The target is a Sel1 repeat family protein from a Gammaproteobacteria bacterium.

Target sequence: MKAVRILAGTLAAFATAAPAVAGDARREVERVPAEIIRETRGAITMGEMHYFEEEYDQAMPHLVVAAERGFKEAQSQLGSIYLNGLGSTEKDIVQAIGWLGVAASGESRPGIVELYENVMATIPEQHHATLNQVVEQFRDAYDGNRTRVRCTFNRLEGSGRDALHCRFIDAAHYTEFSDN

Starting binder: MDFDKLFEEKNFLEYLKKLTDDKEGKEFYELYKILIKNEDDPEVKMQLKFLERQGKKGVKKFREKNGRDPSEEELKKIVFDLHEKLKRIFFDDE

Predicted structure:
């Protein structure tokens, strides 16, 4: 990690990632608008910061933005808010399982997967078919394939560091100069 | 060790210095030195405040779960989790 990013913060350096160049045809096949990427970055920052400060009502609108856009840490945190009735949010096991299930799907952090599996294990099997349908609905709506977000999990053996990194497919790589 | 004061700026800087044999510990130590040098910046103040509060909470949650203080290895894991939170929340990973 480079220390220089601290002074630039998350605002200025990334707001200028797309230089104003005359080559406009590539931009018209564009994927995710820069405003959406910047808005989502801000929502991740505000949502997770408030969540870890246990300021759940302040976190909620930001977590919803990031979670609906396929960011699995936000999905897991939103699911935990519903699971435990945190802040002014009432417990809602259906919302909790929907969010935790999509967060646990695909490539995800083992802690998220374990949380989802532990919650499902507490629910009588007769309800699992219905809840699996809820998870499938959430995946159809909020999975990164739908939202153009890719999540990858990296385990750095020997460091104790596990990182789930989610990013918009179009923003970090301009190697896809396709017709899409 | 006084865990209530560990995450105060002076104490935490000295603690991170002891971790610099580890790659992640060295990264966090260098990052933290930069934060301290720039603590007049409002965003850096917010990040430093977040680190202190979240470090204290991490140890508090450990105590509540386990009924004891963390070992040196367990504390190191708490601190590295804190480093990861800081990076994810305030800094993009490429």
């Amino acid at each position: 990690m480079k220390a220089v990013r601290i002074l630039a913060g998350t605002l200025a350096a990334f707001a200028t990632a797309a230089p104003a160049v005359a080559g406009d045809a590539r931009r018209e096949v564009e994927r995710v608008p820069a405003e959406i990427i910047r808005e989502t970055r801000g929502a991740i920052t505000m949502g997770e910061m408030h969540y870890f400060e246990e300021e759940y009502d302040q976190a909620m609108p930001h977590l919803v933005v990031a979670a609906e856009r396929g960011f699995k840490e936000a999905q897991s945190q939103l699911g935990s808010i519903y699971l435990n009735g945190l802040g002014s949010t009432e417990k809602d096991i259906v919302q909790a399982i929907g969010w935790l299930g999509v967060a646990a799907s695909g490539e995800s952090r083992p802690g998220i997967v374990e949380l989802y599996e532990n919650v499902m294990a507490t629910i009588p099997e007769q309800h699992h078919a219905t809840l699996n349908q809820v998870v499938e609905q959430f995946r159809d709506a909020y999975d990164g394939n739908r939202t153009r977000v890719r999540c990858t999990f990296n385990r750095l053996e020997g460091s104790g560091r596990d990182a789930l990194h989610c990013r918009f497919i179009d923003a970090a790589h301009y190697t896809e100069f396709s017709d899409n | 060790m006084d865990f209530d004061k560990l995450f105060e700026e002076k104490n935490f800087l000295e603690y991170l210095k002891k971790l610099t044999d580890d790659k992640e510990g060295k990264e966090f130590y260098e990052l933290y030195k930069i934060l301290i040098k720039n603590e007049d910046d409002p965003e850096v103040k917010m990040q430093l405040k977040f680190l202190e509060r979240q470090g204290k909470k991490g140890v508090k949650k450990f105590r509540e779960k386990n009924g004891r203080d963390p070992s040196e290895e367990e504390l190191k894991k708490i601190v590295f989790d804190l480093h990861e939170k800081l990076k994810r929340i305030f800094f993009d990973d490429e």

All structures and outcomes here are computed predictions, and none has been tested in the laboratory.

## Round 1: Ile34, Arg53 and Asp93

The binder takes three swaps together: Ile34 to Phe, Arg53 to Glu and Asp93 to Ser. Only Arg53, in helix 3, has a steady contact beforehand, a salt bridge to the target's Glu53.

The variant is predicted to bind far more weakly than the starting design, which remains the running best. No reliable pose emerges. Placing one acid opposite another is a plausible cause, though the swaps cannot be judged separately.

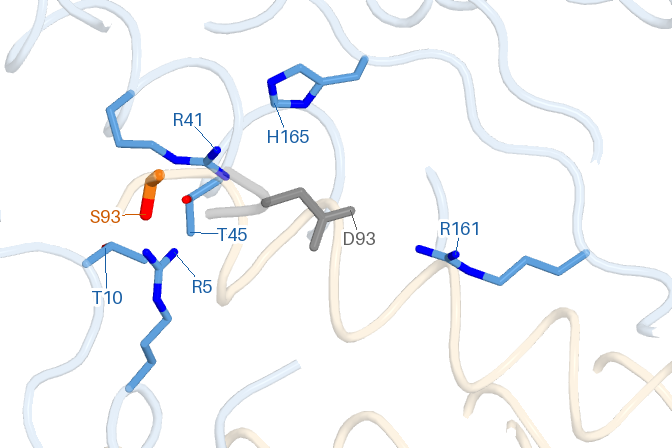
Asp93 to Ser is overlaid on the earlier pose near target Arg5, Arg41 and His165, with the old side chain gray, the new one orange and target residues blue. Dashes in these pictures mark polar contacts in a single prediction; the text follows the consensus of the predictions, so the two can differ.

## Round 2: Asn66

Asn66 to His changes a residue in the binder's helix 3 that has no lasting contact with the target.

Computed binding is essentially unchanged, and the swap is not kept. Although the pose shifts, histidine finds no partner either, which probably explains the indifference.

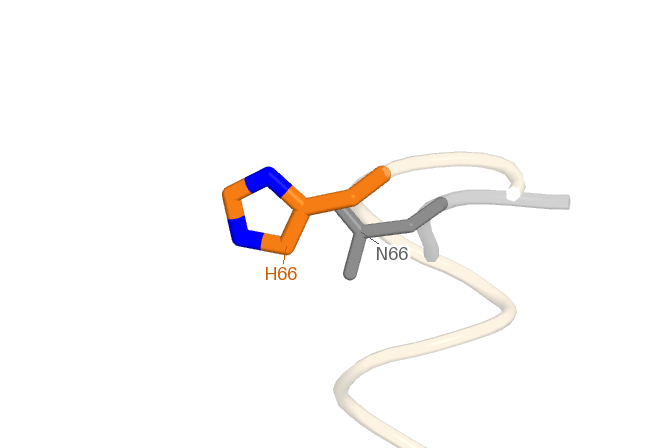
Asn66 to His is shown with no target residue near enough to draw.

## Round 3: Phe50

The binder's Phe50, in helix 3, rests against target Met49, Phe52 and Glu53. The swap is Phe50 to His.

This is a large predicted loss, and the running best stands. The variant cannot be placed on the target with confidence. Histidine's smaller, polar ring is likely a poor match for the greasy methionine and phenylalanine.

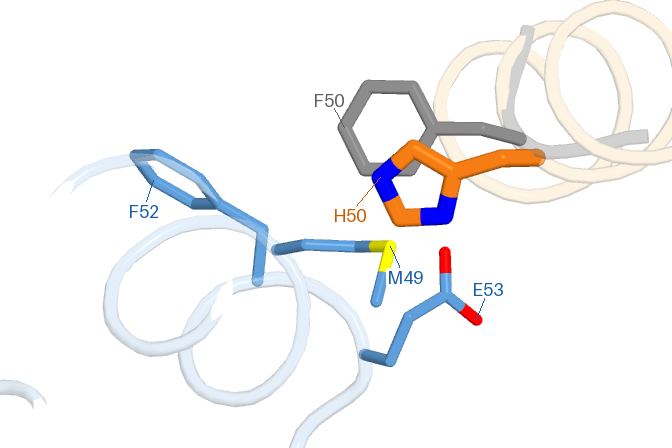
Phe50 to His is overlaid on the earlier pose beside target Met49, Phe52 and Glu53.

## Round 4: Arg88

Arg88 to Lys alters the binder's helix 4. The arginine forms a salt bridge with target Glu48, lies against Glu73 and hydrogen-bonds through its backbone to Arg41.

Computed binding falls sharply, so arginine stays. With no trustworthy pose, the reason is a guess: lysine keeps the charge but may lack the reach and the broad hydrogen-bonding head that these glutamates need.

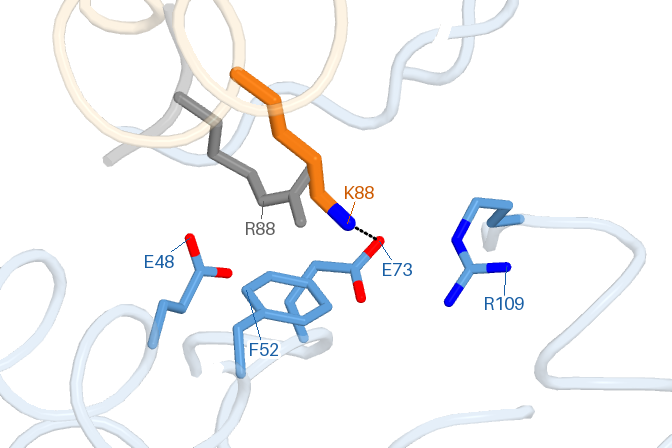
Arg88 to Lys is shown with target Glu48, Phe52, Glu73 and Arg109.

## Round 5: Glu84

Glu84 to Ala shortens a residue in the binder's helix 4 that only grazes target Arg161 and Ala163.

By the score the variant is level with the running best, and it is set aside. Alanine makes no steady contact, and the binder's Asp92 loses its salt bridge to target Arg41. Neither that bridge nor Glu84 appears essential.

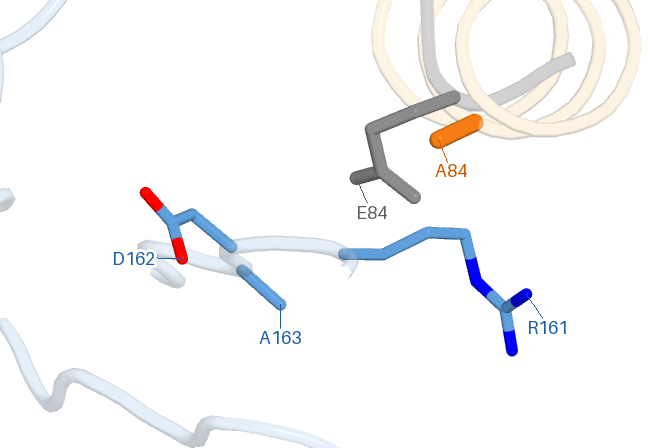
Glu84 to Ala is shown near target Arg161, Asp162 and Ala163.

## Round 6: Phe50

Phe50 to Tyr adds a hydroxyl to the binder ring that sits against target Met49, Phe52 and Glu53.

The swap is expected to hurt badly and is dropped. Again there is no dependable pose. Together with the histidine result, this suggests that being aromatic is not enough and that the site resists polar groups.

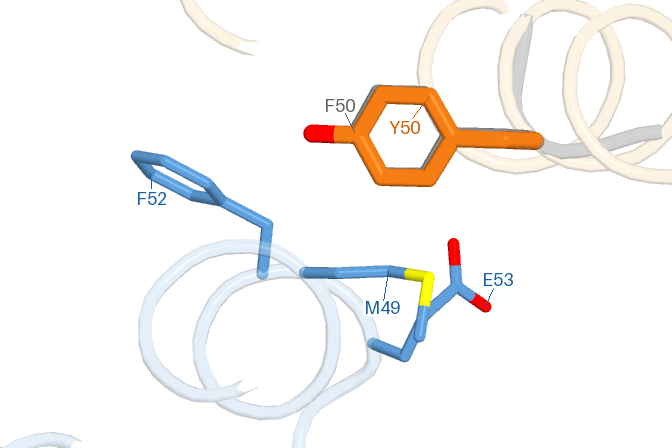
Phe50 to Tyr is overlaid on the earlier pose among target Met49, Phe52 and Glu53.

## Round 7: Glu84, Phe91 and Asp92

The binder receives Glu84 to Leu, Phe91 to Leu and Asp92 to Glu. Beforehand, Glu84 skims target Arg161 and Ala163, Phe91 brushes Ile6, and Asp92, in the tail after helix 4, is salt-bridged to Arg41.

The variant is far superior by the score and becomes the running best, carrying all three swaps forward. In a shifted pose, Leu84 lies against target Arg161, Leu91 just reaches Leu7, and Glu92 touches and hydrogen-bonds to His165. The binder's Glu27, Phe80 and Lys87 also engage target Gly158, Arg161 and Leu156, respectively. A closer fit along this target loop may explain the predicted gain, but no single swap can take the credit.

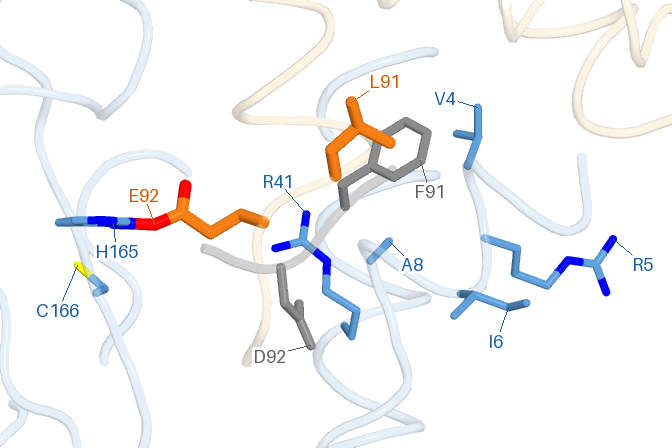
Asp92 to Glu and Phe91 to Leu are shown with target residues including Ile6, Arg41 and His165.

## Round 8: Met46, Lys57 and Lys85

Next come Met46 to Ile and Lys57 to Met in the binder's helix 3, with Lys85 to Ile in helix 4. Met46 touches target Met49, Lys57 hydrogen-bonds to the backbone of target Phe52, and Lys85 leans on that same phenylalanine.

Computed binding drops steeply, and none is kept. No convincing pose is found. Methionine cannot supply lysine's hydrogen bond, and branched isoleucines may fit poorly where flexible chains lay, but the blame cannot be assigned.

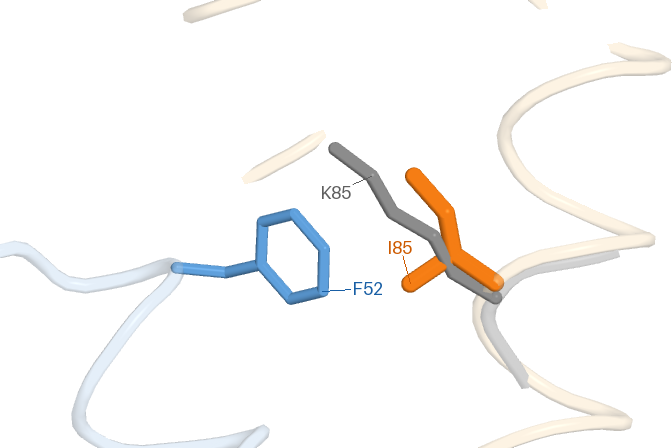
Lys85 to Ile is overlaid on the earlier pose next to target Phe52.

## Round 9: Gln47, Lys85 and Glu92

This round combines Gln47 to Asn, Lys85 to Leu and Glu92 to Asp in the binder. Gln47, in helix 3, has no steady partner, while Lys85 contacts target Phe52 and Glu92 bonds to His165.

The combination is predicted to bind more weakly, so the running best holds. The pose moves: Asn47 grazes target Met49, Leu85 still meets Phe52, and Asp92 trades His165 for a faint touch on Arg5. Binder Glu27 also leaves target Gly158. Aspartate may be too short for the histidine, although it is not tested alone.

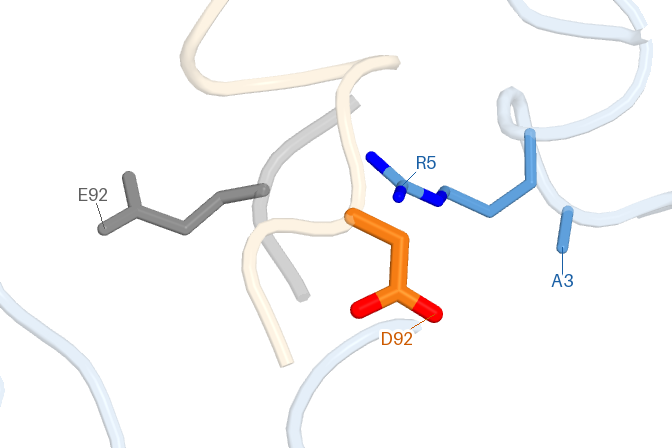
Glu92 to Asp is shown near target Ala3 and Arg5, with the old binder overlaid on the new pose.

## Round 10: Leu35, Asn38 and Asp41

Leu35 to Tyr, Asn38 to Val and Asp41 to Val change the binder's helix 2 and the following loop. None of the old residues is in steady contact with the target.

The result is a large predicted loss, and the swaps are discarded. No reliable pose remains, which the contacts do not explain. The binder's own fold may be disturbed, since valine is a poor helix former.

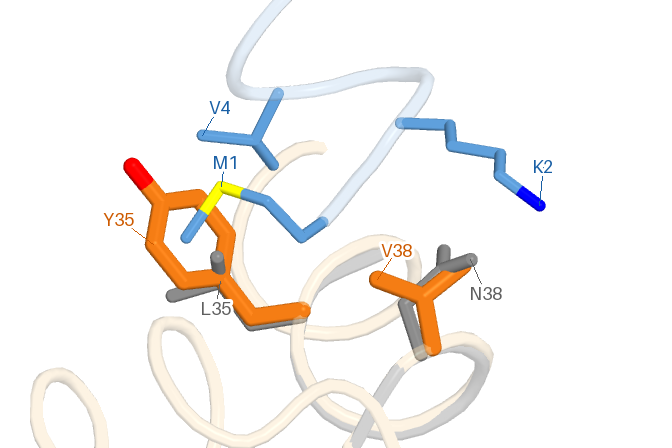
Asn38 to Val and Leu35 to Tyr are overlaid on the earlier pose near target Met1, Lys2 and Val4.

## Round 11: Glu43

Glu43 to Phe puts a ring early in the binder's helix 3, where the glutamate has no regular target contact.

This variant is inferior by the score and is not adopted. Phe43 reaches target Thr45, but the pose shifts, parting binder Glu27 from target Gly158 and binder Lys87 from Leu156 and Glu157. The new contact seems to cost more elsewhere than it brings.

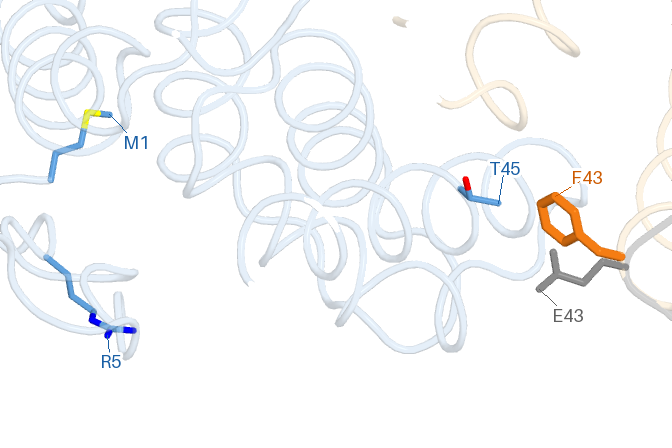
Glu43 to Phe is shown with target Met1, Arg5 and Thr45.

## Round 12: Glu94

Glu94 to Ile replaces the binder's C-terminal residue, which lightly touches target Ile37 and Arg167.

Computed binding rises greatly, making this the running best. Ile94 nestles among target Thr40, Arg41, Ile44, Phe71 and Phe168. This largely nonpolar pocket probably rewards a hydrocarbon side chain, whereas a charged glutamate is costly to remove from water.

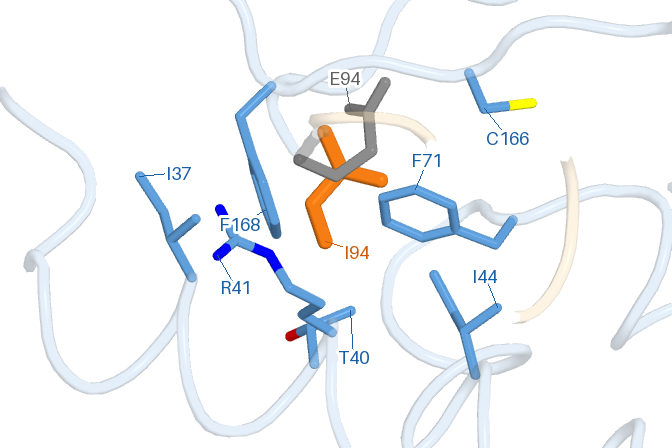
Glu94 to Ile is shown among target residues including Thr40, Arg41, Ile44, Phe71 and Phe168.

## Round 13: Arg53

In the running best, the binder's Arg53 lies against the target's Glu53. The swap is Arg53 to Leu.

It is expected to hurt considerably, and arginine is retained. Leucine has no steady contact, and binder Leu84 loses touch with target Leu156. A short, uncharged chain presumably offers the glutamate little.

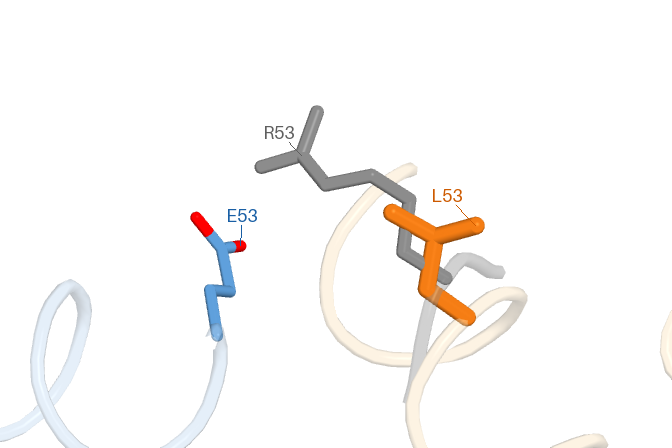
Arg53 to Leu in the binder is shown opposite the target's Glu53.

## Round 14: Asp81

Asp81 to Glu lengthens an acid in the binder's helix 4 that forms a salt bridge with target Arg161.

Predicted binding holds steady, and the running best keeps Asp81. Glutamate makes the same bridge, perhaps because the flexible arginine accommodates either length.

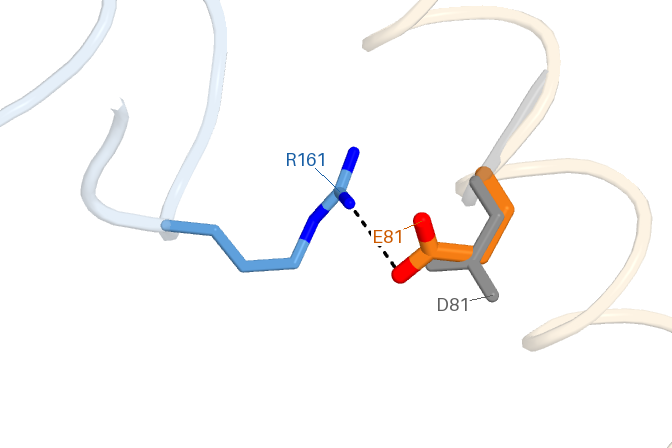
Asp81 to Glu is shown beside target Arg161.

## Round 15: Arg53

Arg53 to Met puts a long, neutral chain where the binder's arginine meets the target's Glu53.

The variant is far inferior by the score and is passed over. Methionine hardly reaches the glutamate. Binder Lys57 gains a salt bridge to it, but binder Phe50 loses contact with target Phe52. Every replacement tried for Arg53 removes its positive charge, which suggests that the charge matters.

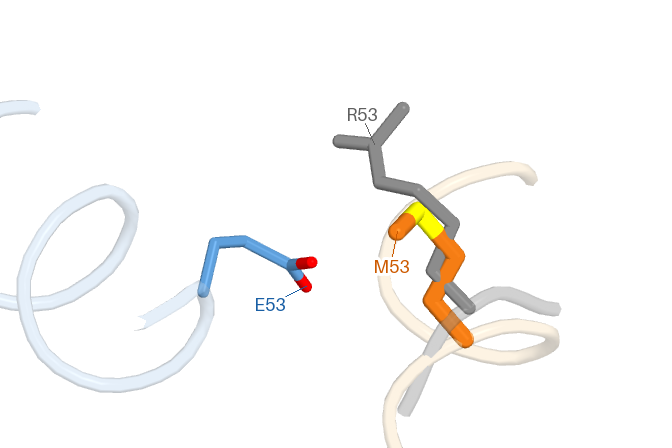
Arg53 to Met in the binder is shown facing the target's Glu53.

## Round 16: Phe50

Phe50 to Arg exchanges the binder ring that now covers target Met49 and Phe52 for a charged chain.

Binding is predicted to be much weaker, so phenylalanine stays. No credible pose appears, despite the target's nearby glutamates. Like histidine and tyrosine, arginine probably brings polarity to a spot that does not tolerate it.

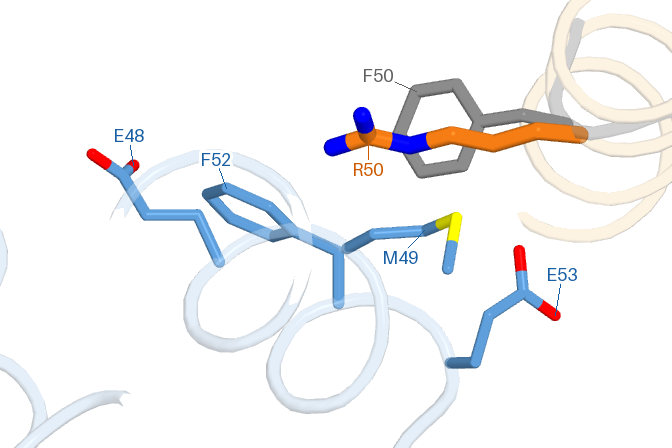
Phe50 to Arg is overlaid on the earlier pose near target Glu48, Met49, Phe52 and Glu53.

## What the predictions favor

The best design overall comes from round 12 and carries Leu84, Leu91, Glu92 and Ile94. It has a confidently modelled interface and is predicted to bind far more tightly than the start.

Final binder: MDFDKLFEEKNFLEYLKKLTDDKEGKEFYELYKILIKNEDDPEVKMQLKFLERQGKKGVKKFREKNGRDPSEEELKKIVFDLHLKLKRIFLEDI

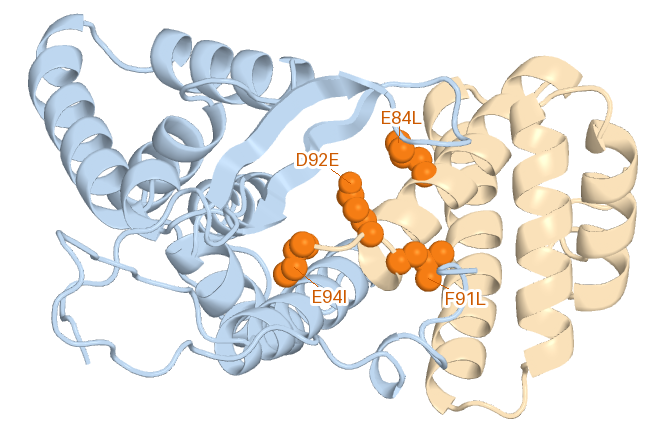
The final complex shows the target in pale blue and the binder in pale orange, with side chains that differ from the start as orange spheres.

The predictions favor nonpolar side chains at two sites. Binder Phe50, supported by Met46, Ile89 and Phe90, covers the target surface around Thr45, Met49 and Phe52. Ile94 fills the pocket lined by target Ile44, Phe71 and Phe168, and is the only swap that gives a predicted gain by itself.

Around these sites, the predictions favor arginine at binder positions 53 and 88, facing target Glu53 and Glu48, and either acid at 81, facing Arg161. Leu84 against the target loop from Leu156 to Arg161 and Glu92 against His165 also appear useful, though their support comes from combined swaps.

The changes to avoid are polar groups at binder position 50, loss of the positive charge at 53, lysine at 88, and added bulk that, like Phe43, wins a local contact while drawing the binder off the target's loop.